# Fitting a helical minibinder to a cupin domain

A helix lying against a β-sheet protein must cover exposed aromatic and aliphatic groups while compensating the polar atoms it takes out of water. That is the problem posed by this target, a cupin domain-containing protein from the Terrabacteria group, whose site combines strands with flanking loops. All structures and binding changes described here come from computation on predicted interfaces, and none is measured.

Target: MSTYPSFQRINLKDLYQRITDDYQNFIVNEVDESCMHLAVMTGTYPWHRHPDADELFLVLEGELIIEFKEHEAVTLHPYEIFTIPAGIIHRTRTTQRSVNLCFEHTQATTEFV

Starting binder: QELIIELSDEDQAALKAIIRQAAEQAASAGDASDSEMERVIKHLLQKYFHKAFGGNYSPDEQREIVKNMFEEALELARELRRQ

Predicted complex (target, then binder):
Amino acid sequence: MSTYPSFQRINLKDLYQRITDDYQNFIVNEVDESCMHLAVMTGTYPWHRHPDADELFLVLEGELIIEFKEHEAVTLHPYEIFTIPAGIIHRTRTTQRSVNLCFEHTQATTEFV
Amino acid sequence: QELIIELSDEDQAALKAIIRQAAEQAASAGDASDSEMERVIKHLLQKYFHKAFGGNYSPDEQREIVKNMFEEALELARELRRQ
């Protein structure tokens, strides 16, 4: 009995609004073989890739800038989504507090560059 | 009073392995600033803890255990980067 609950309403704002740290990332739920991370961030997460999984971002507050080596940067505003295909090197950056969801396979690996 | 979570010897060994794995990966992000390395460690500790233990612990227990792992992982990552 040990996984995230189903048949339960979860209010994401209740989870993140008290977070004052410049970075927190935690798993809030799972669907099939994918998990949902809730992240609060101010600053930059360094260059990396996931060779084995796609990764979807959804912004709830602030802005999230996704930068690439070989593609134009994408800026996500609240309620915007973007899927990064497996293998694409990227980093994420904010200038102000940002809150986002990230969906990826639970077994996704990370390679830093 | 702080929340006290009793961990078996096997679980404690697994936590040490998770700390080392997160620290080694964070140290490998060579261009990352100190604050970026901290973000990597926080992210990877949660991710690796979830892979190892899944739902064996409540969400509150998971967050507390991972929080207690952070300082050890950070110190190890800094040590590895200095080599």
């Amino acid at each position: 009995m040990s996984t995230y609950p189903s048949f339960q309403r979860i209010n994401l704002k209740d989870l993140y609004q008290r977070i004052t740290d410049d970075y927190q990332n935690f798993i809030v739920n799972e669907v099939d073989e994918s998990c949902m991370h809730l992240a609060v961030m101010t600053g930059t997460y360094p260059w990396h890739r996931h060779p084995d999984a796609d990764e979807l971002f959804l912004v709830l507050e602030g802005e999230l800038i996704i930068e690439f080596k070989e593609h134009e940067a994408v800026t996500l505003h609240p309620y915007e989504i973007f899927t990064i295909p497996a293998g694409i090197i990227h980093r994420t950056r904010t200038t102000q507090r940002s809150v986002n969801l990230c969906f990826e396979h639970t077994q996704a690996t990370t390679e830093f560059v | 009073q702080e929340l006290i979570i009793e961990l078996s010897d096997e679980d404690q060994a697994a936590l040490k392995a998770i700390i080392r794995q997160a620290a080694e990966q964070a140290a490998s992000a060579g261009d990352a600033s100190d604050s970026e390395m901290e973000r990597v460690i926080k992210h990877l500790l949660q991710k690796y803890f979830h892979k190892a233990f899944g739902g064996n612990y409540s969400p509150d227990e998971q967050r507390e255990i991972v929080k207690n792992m952070f300082e050890e992982a950070l110190e190890l990552a800094r040590e590895l980067r200095r080599q």

The 83-residue binder meets the site mainly through its second helix. Each variant is built on, and compared with, the working design, meaning the best so far.

## Ser28Leu/Ala29Asn

Due to Ser28Leu/Ala29Asn, the predicted interaction is undermined. At the end of helix 1, Ser28 grazes target Phe112, whereas leucine finds no steady partner. Asn29 keeps alanine's contact with that ring, but binder Gln25 loses its hydrogen bond to the target's Thr110 backbone. The larger side chains may disturb this turn.

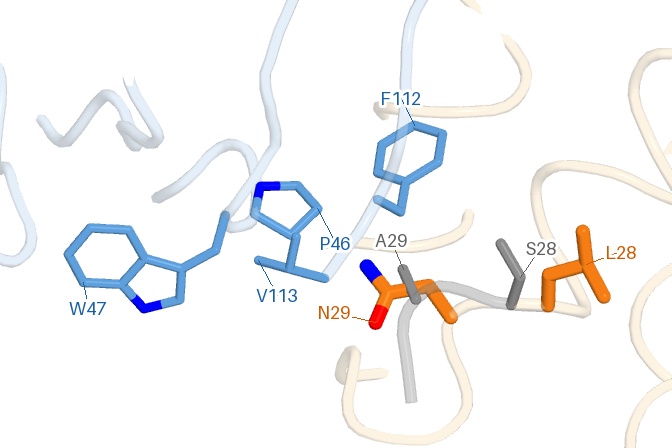
Ser28Leu/Ala29Asn near target Pro46 and Phe112, with old side chains gray, new ones orange and target residues blue. The close-ups each come from a single predicted structure, whose polar contacts are dashed; a bond that most other predictions lack is treated as absent in the text.

## Ala32Met/Gln62Leu

The Ala32Met/Gln62Leu change seems to do little to predicted binding. In the loop, Met32 retains alanine's contact with target Pro46 and also reaches Phe112. On helix 3, Leu62 meets target Phe26, where glutamine has no steady contact. The added nonpolar contact brings no evident gain, so the starting design stays.

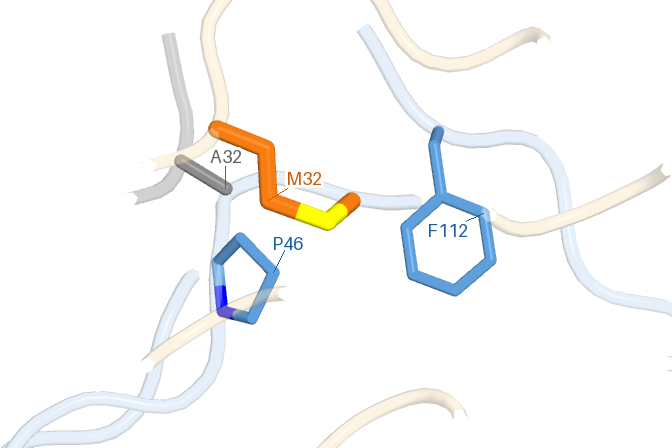
Ala32Met beside target Pro46 and Phe112.

## Glu36Tyr/Arg39Tyr

There is reason to expect that Glu36Tyr/Arg39Tyr makes binding much weaker. On helix 2, Glu36 lies against target Thr44 and Pro46, while Arg39 rests on target Tyr23 and hydrogen-bonds to the Thr42 and Thr44 backbone. The variant has no reliable bound arrangement, so the fault cannot be traced to either tyrosine.

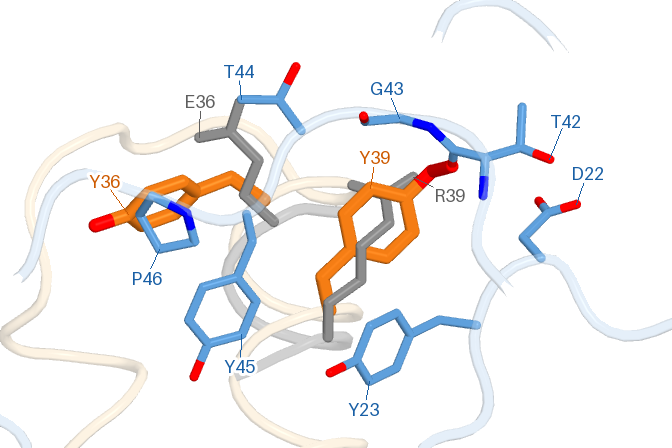
Glu36Tyr/Arg39Tyr with target Tyr23 and Thr42 through Pro46.

## Ala32Val/Glu36Arg

Under the Ala32Val/Glu36Arg variant, interaction is predicted to be strongly disfavoured. Val32 loses alanine's contact with target Pro46. Arg36 still lies against target Thr44 and Pro46, but brings positive charge close to the target's Arg91. Repulsion is a plausible contributor, alongside the lost packing.

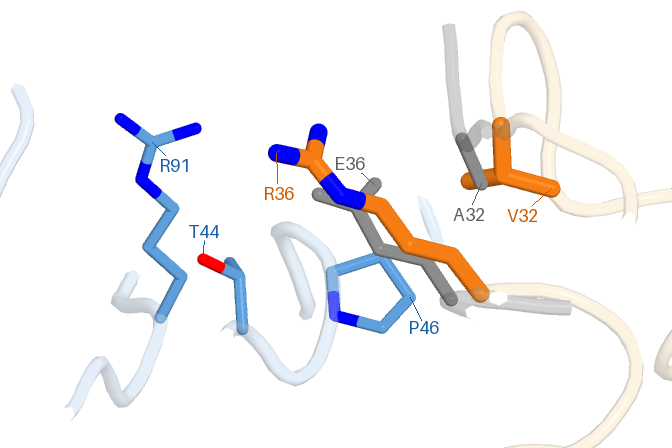
Ala32Val/Glu36Arg near target Thr44, Pro46 and Arg91.

## His50Val/Lys51Gly

For His50Val/Lys51Gly, the forecast is little change in affinity. Val50 keeps histidine's contact with target Ile27 but cannot hydrogen-bond to Glu30, and Gly51 gives up lysine's contact with target Gln107. These interactions at the end of helix 2 may be worth little when water can replace them. Neither edit is kept.

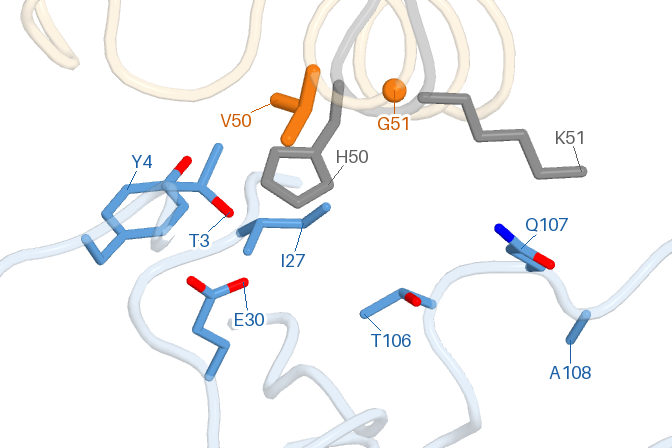
His50Val/Lys51Gly with target Ile27, Glu30 and Gln107.

## Arg39Phe/His43Asp

Due to Arg39Phe/His43Asp, the predicted interaction is reinforced. Phe39 gives up arginine's backbone hydrogen bonds but spreads across target Asp22, Tyr23 and Met41 through Thr44. One turn along, Asp43 keeps histidine's hydrogen bond to target Tyr45 and adds one to Asn25. A ring covering a broad patch beside a compact hydrogen-bond acceptor plausibly suits this surface, although their contributions cannot be separated. Both edits enter the working design.

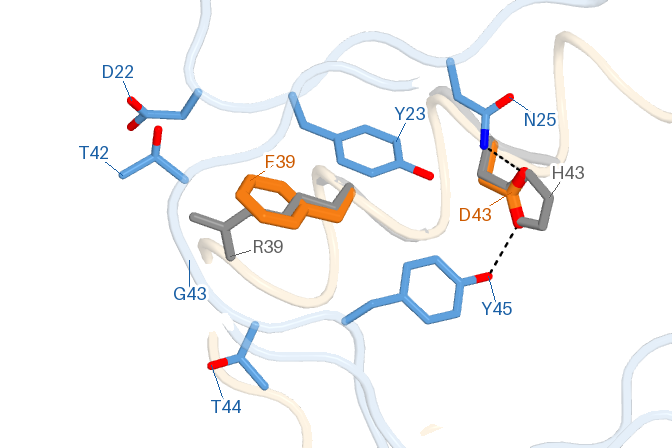
Arg39Phe/His43Asp with target Tyr23, Asn25 and Thr42 through Tyr45.

## Lys42Phe/Lys47His

The Lys42Phe/Lys47His change seems to hurt predicted binding badly. Phe42 lies against target Tyr23 and Gln24 but cannot make lysine's hydrogen bond to the Tyr23 backbone. His47, shorter and mostly uncharged, loses the salt bridge to target Glu104 and only brushes Ala108. Either lost polar link could matter.

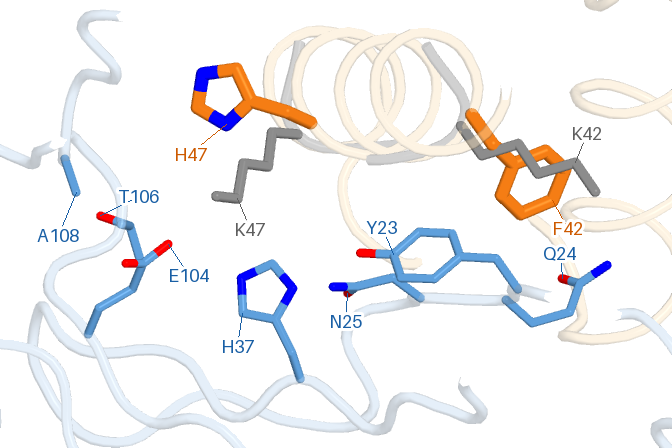
Lys42Phe/Lys47His near target Tyr23, Gln24, His37 and Glu104.

## Gln25Gly/Lys51Met

There is reason to expect that Gln25Gly/Lys51Met leaves binding about as strong. Gly25 forfeits the hydrogen bond to the target's Thr110 backbone and most contact with Phe112. Met51 still rests on target Gln107, without lysine's bond to the Ala108 backbone. New contacts, from binder Leu44 to target Phe112 and binder Lys47 to target Thr110, may compensate. The working design is unchanged.

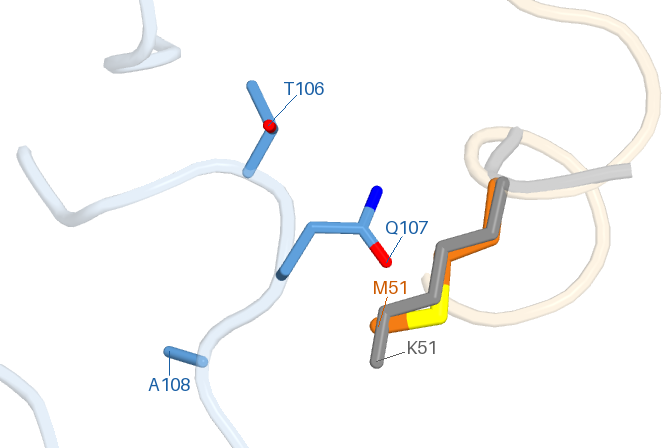
Lys51Met beside target Thr106, Gln107 and Ala108.

## Ala29Trp/Lys42Phe

Under the Ala29Trp/Lys42Phe variant, interaction is predicted to be heavily disfavoured. Trp29 still touches target Phe112, but the binder shifts: its Gln25 leaves target Thr110 and Phe112, and its Ala32 leaves target Pro46. Phe42 again lacks the bond to the target's Tyr23 backbone. Its presence in both large losses casts suspicion on it, though tryptophan's bulk could also displace the binder.

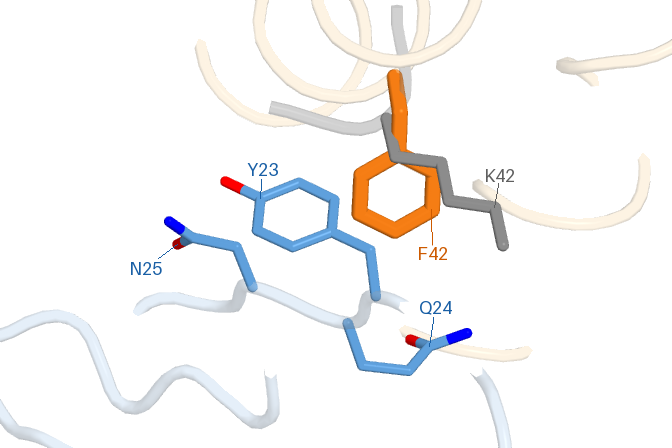
Lys42Phe beside target Tyr23, Gln24 and Asn25.

## Glu36Gln/Lys51Met

Glu36Gln/Lys51Met signals a possible loss of predicted affinity. Gln36 keeps target Pro46 but leaves Thr44, and binder Asp43 loses its hydrogen bond to target Asn25. Met51 behaves as before. Since it was tolerated alongside Gly25, the likelier cause is removal of the acid at 36, in a region near the target's Arg91.

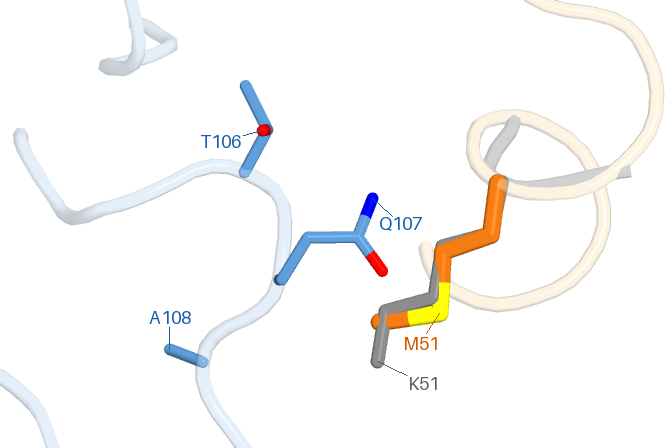
Lys51Met with target Thr106 through Ala108.

## Phe39Val/Tyr57Met

Due to Phe39Val/Tyr57Met, the modelled interaction is weakened. Valine reaches target Tyr23 and Tyr45 but uncovers Asp22 and Met41 through Thr44. In the loop after helix 2, Met57 loses only tyrosine's faint contact with target Thr3. The reduced coverage at 39 is the more probable explanation.

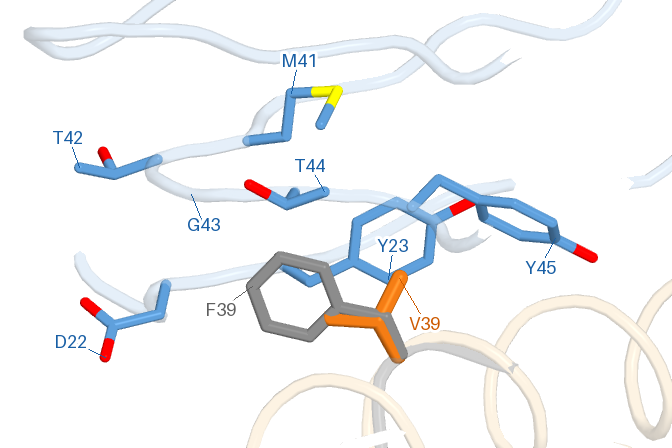
Phe39Val with target Asp22, Tyr23 and Met41 through Tyr45.

## Phe39Lys/Arg63Tyr

The Phe39Lys/Arg63Tyr change seems very damaging to predicted binding, and no dependable complex emerges. It replaces both the ring beside target Tyr23 and the helix 3 arginine resting on target Phe26. Arginine served at 39 initially, so positive charge alone is a poor explanation. Lysine may lack the flat face that arginine and phenylalanine share, or Tyr63 may be responsible.

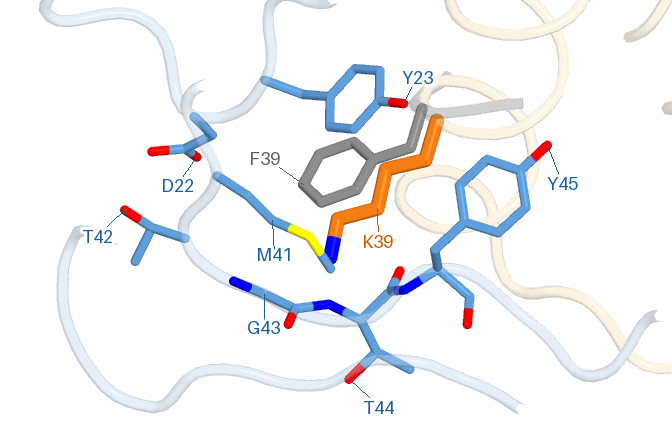
Phe39Lys, laid onto the earlier design's pose, near target Tyr23 and Met41 through Tyr45.

## Gln25Val/Lys51Arg

There is reason to expect that Gln25Val/Lys51Arg makes binding stronger. Val25 gives up the bond to the target's Thr110 backbone but keeps a nonpolar surface against Phe112. Arg51 retains lysine's contacts with target Gln107 and Ala108 and adds a hydrogen bond to the Thr106 backbone. A guanidinium group is well shaped to bridge loop carbonyls, though either edit could supply the gain. Both are carried forward.

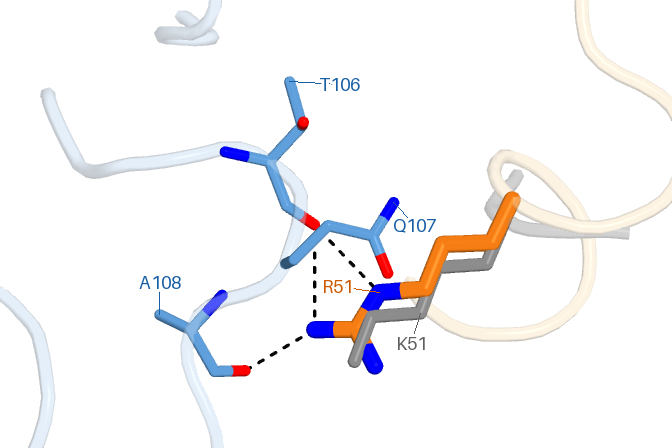
Lys51Arg beside target Thr106, Gln107 and Ala108.

## Val40Glu/Leu44Val

Under the Val40Glu/Leu44Val variant, interaction is expected to be sharply disfavoured, with no credible bound arrangement. Binder Val40 sits among target Tyr45, Pro46 and Phe112, while Leu44 only skims target Thr110 and Phe112. Burying a carboxylate in that nonpolar cluster is probably costly, although Val44 could also destabilize helix 2.

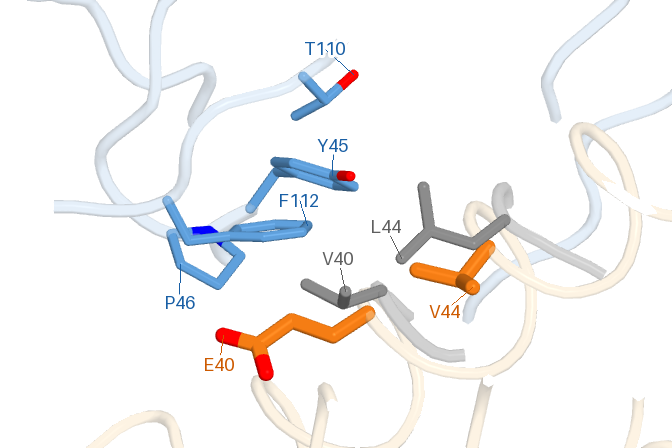
Val40Glu/Leu44Val with target Tyr45, Pro46, Thr110 and Phe112.

## Ser28Thr/Asp43Asn

For Ser28Thr/Asp43Asn, predicted affinity looks essentially unchanged. Thr28 grazes target Phe112 just as serine does. Asn43 keeps the hydrogen bond to target Tyr45 and exchanges Asn25 for Tyr23 as a partner. This suggests that compact hydrogen bonding matters more here than charge. The working design retains Ser28 and Asp43.

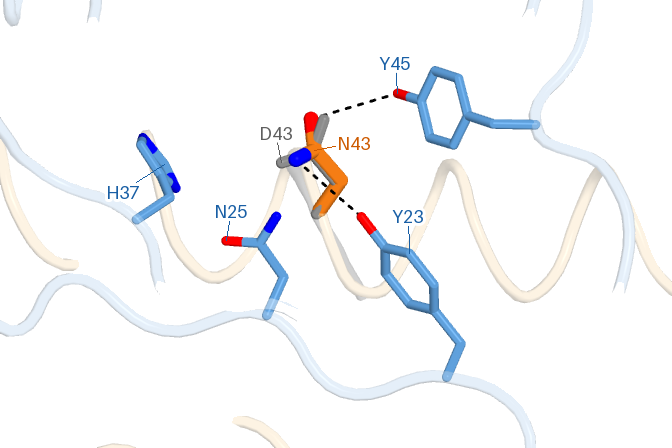
Asp43Asn among target Tyr23, Asn25, His37 and Tyr45.

## Phe39Asp/Lys47Met

Due to Phe39Asp/Lys47Met, the predicted interaction is severely undermined, and the binder cannot be placed with confidence. Aspartate would leave much of the ring's patch uncovered and bring negative charge near target Asp22. Methionine cannot reproduce lysine's salt bridge to target Glu104. Either defect might suffice.

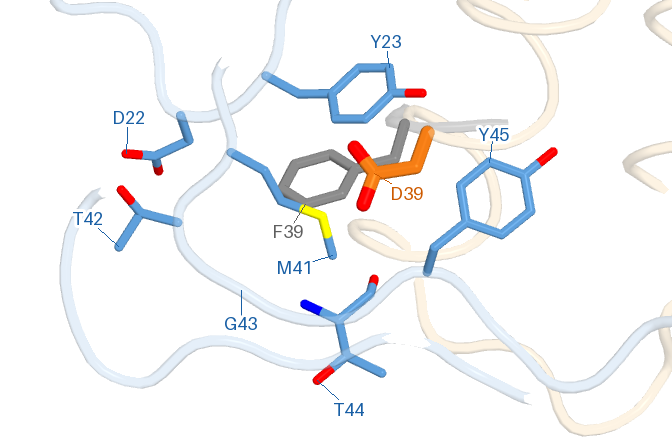
Phe39Asp, laid onto the earlier design's pose, near target Asp22, Tyr23 and Met41 through Tyr45.

## Ser28Pro/Val40Thr

The Ser28Pro/Val40Thr change seems to hurt predicted binding greatly. Thr40 resembles valine in shape, yet keeps only target Phe112 and loses Tyr45 and Pro46, suggesting that even a hydroxyl fits this cluster poorly. Pro28 loses serine's light contact with target Phe112 and may also distort the end of helix 1.

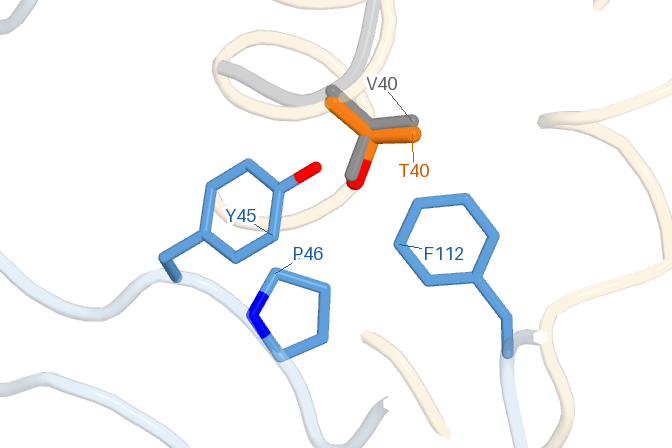
Val40Thr with target Tyr45, Pro46 and Phe112.

## The final design

The best design overall carries Gln25Val/Arg39Phe/His43Asp/Lys51Arg. It has a confidently modelled interface and is predicted to bind better than the start.

Final binder: QELIIELSDEDQAALKAIIRQAAEVAASAGDASDSEMEFVIKDLLQKYFHRAFGGNYSPDEQREIVKNMFEEALELARELRRQ

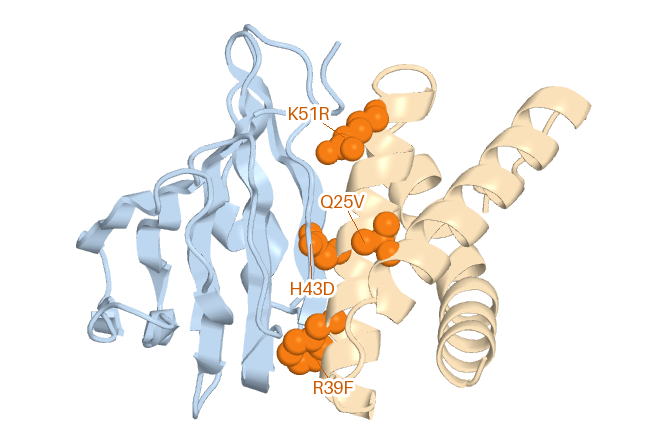
The final complex, with the target pale blue, the binder pale orange and side chains that differ from the start as orange spheres.

## What this target wants

The predictions favor an interface carried by helix 2, although paired edits make each positional preference an inference. At its centre, they favor phenylalanine at binder position 39 to cover target Tyr23 and Met41 through Thr44, and nonpolar Val40 among target Tyr45, Pro46 and Phe112. Position 43 suits a compact hydrogen-bonding residue, aspartate or asparagine, facing target Tyr45.

Around this centre, they favor binder Glu36 on the side near target Arg91, Lys42 for the target's Tyr23 backbone, and Lys47 for target Glu104. Binder positions 25 and 51 are more permissive, with valine against target Phe112 and arginine against the Thr106–Ala108 loop the best pairing tried.

The predictions argue against polar groups at binder position 40, small side chains or lysine at 39, loss of the acid at 36, and replacement of the lysines at 42 and 47. Larger residues at 28, 29 and 32 bring no predicted benefit, and an added contact is no assurance of a better design.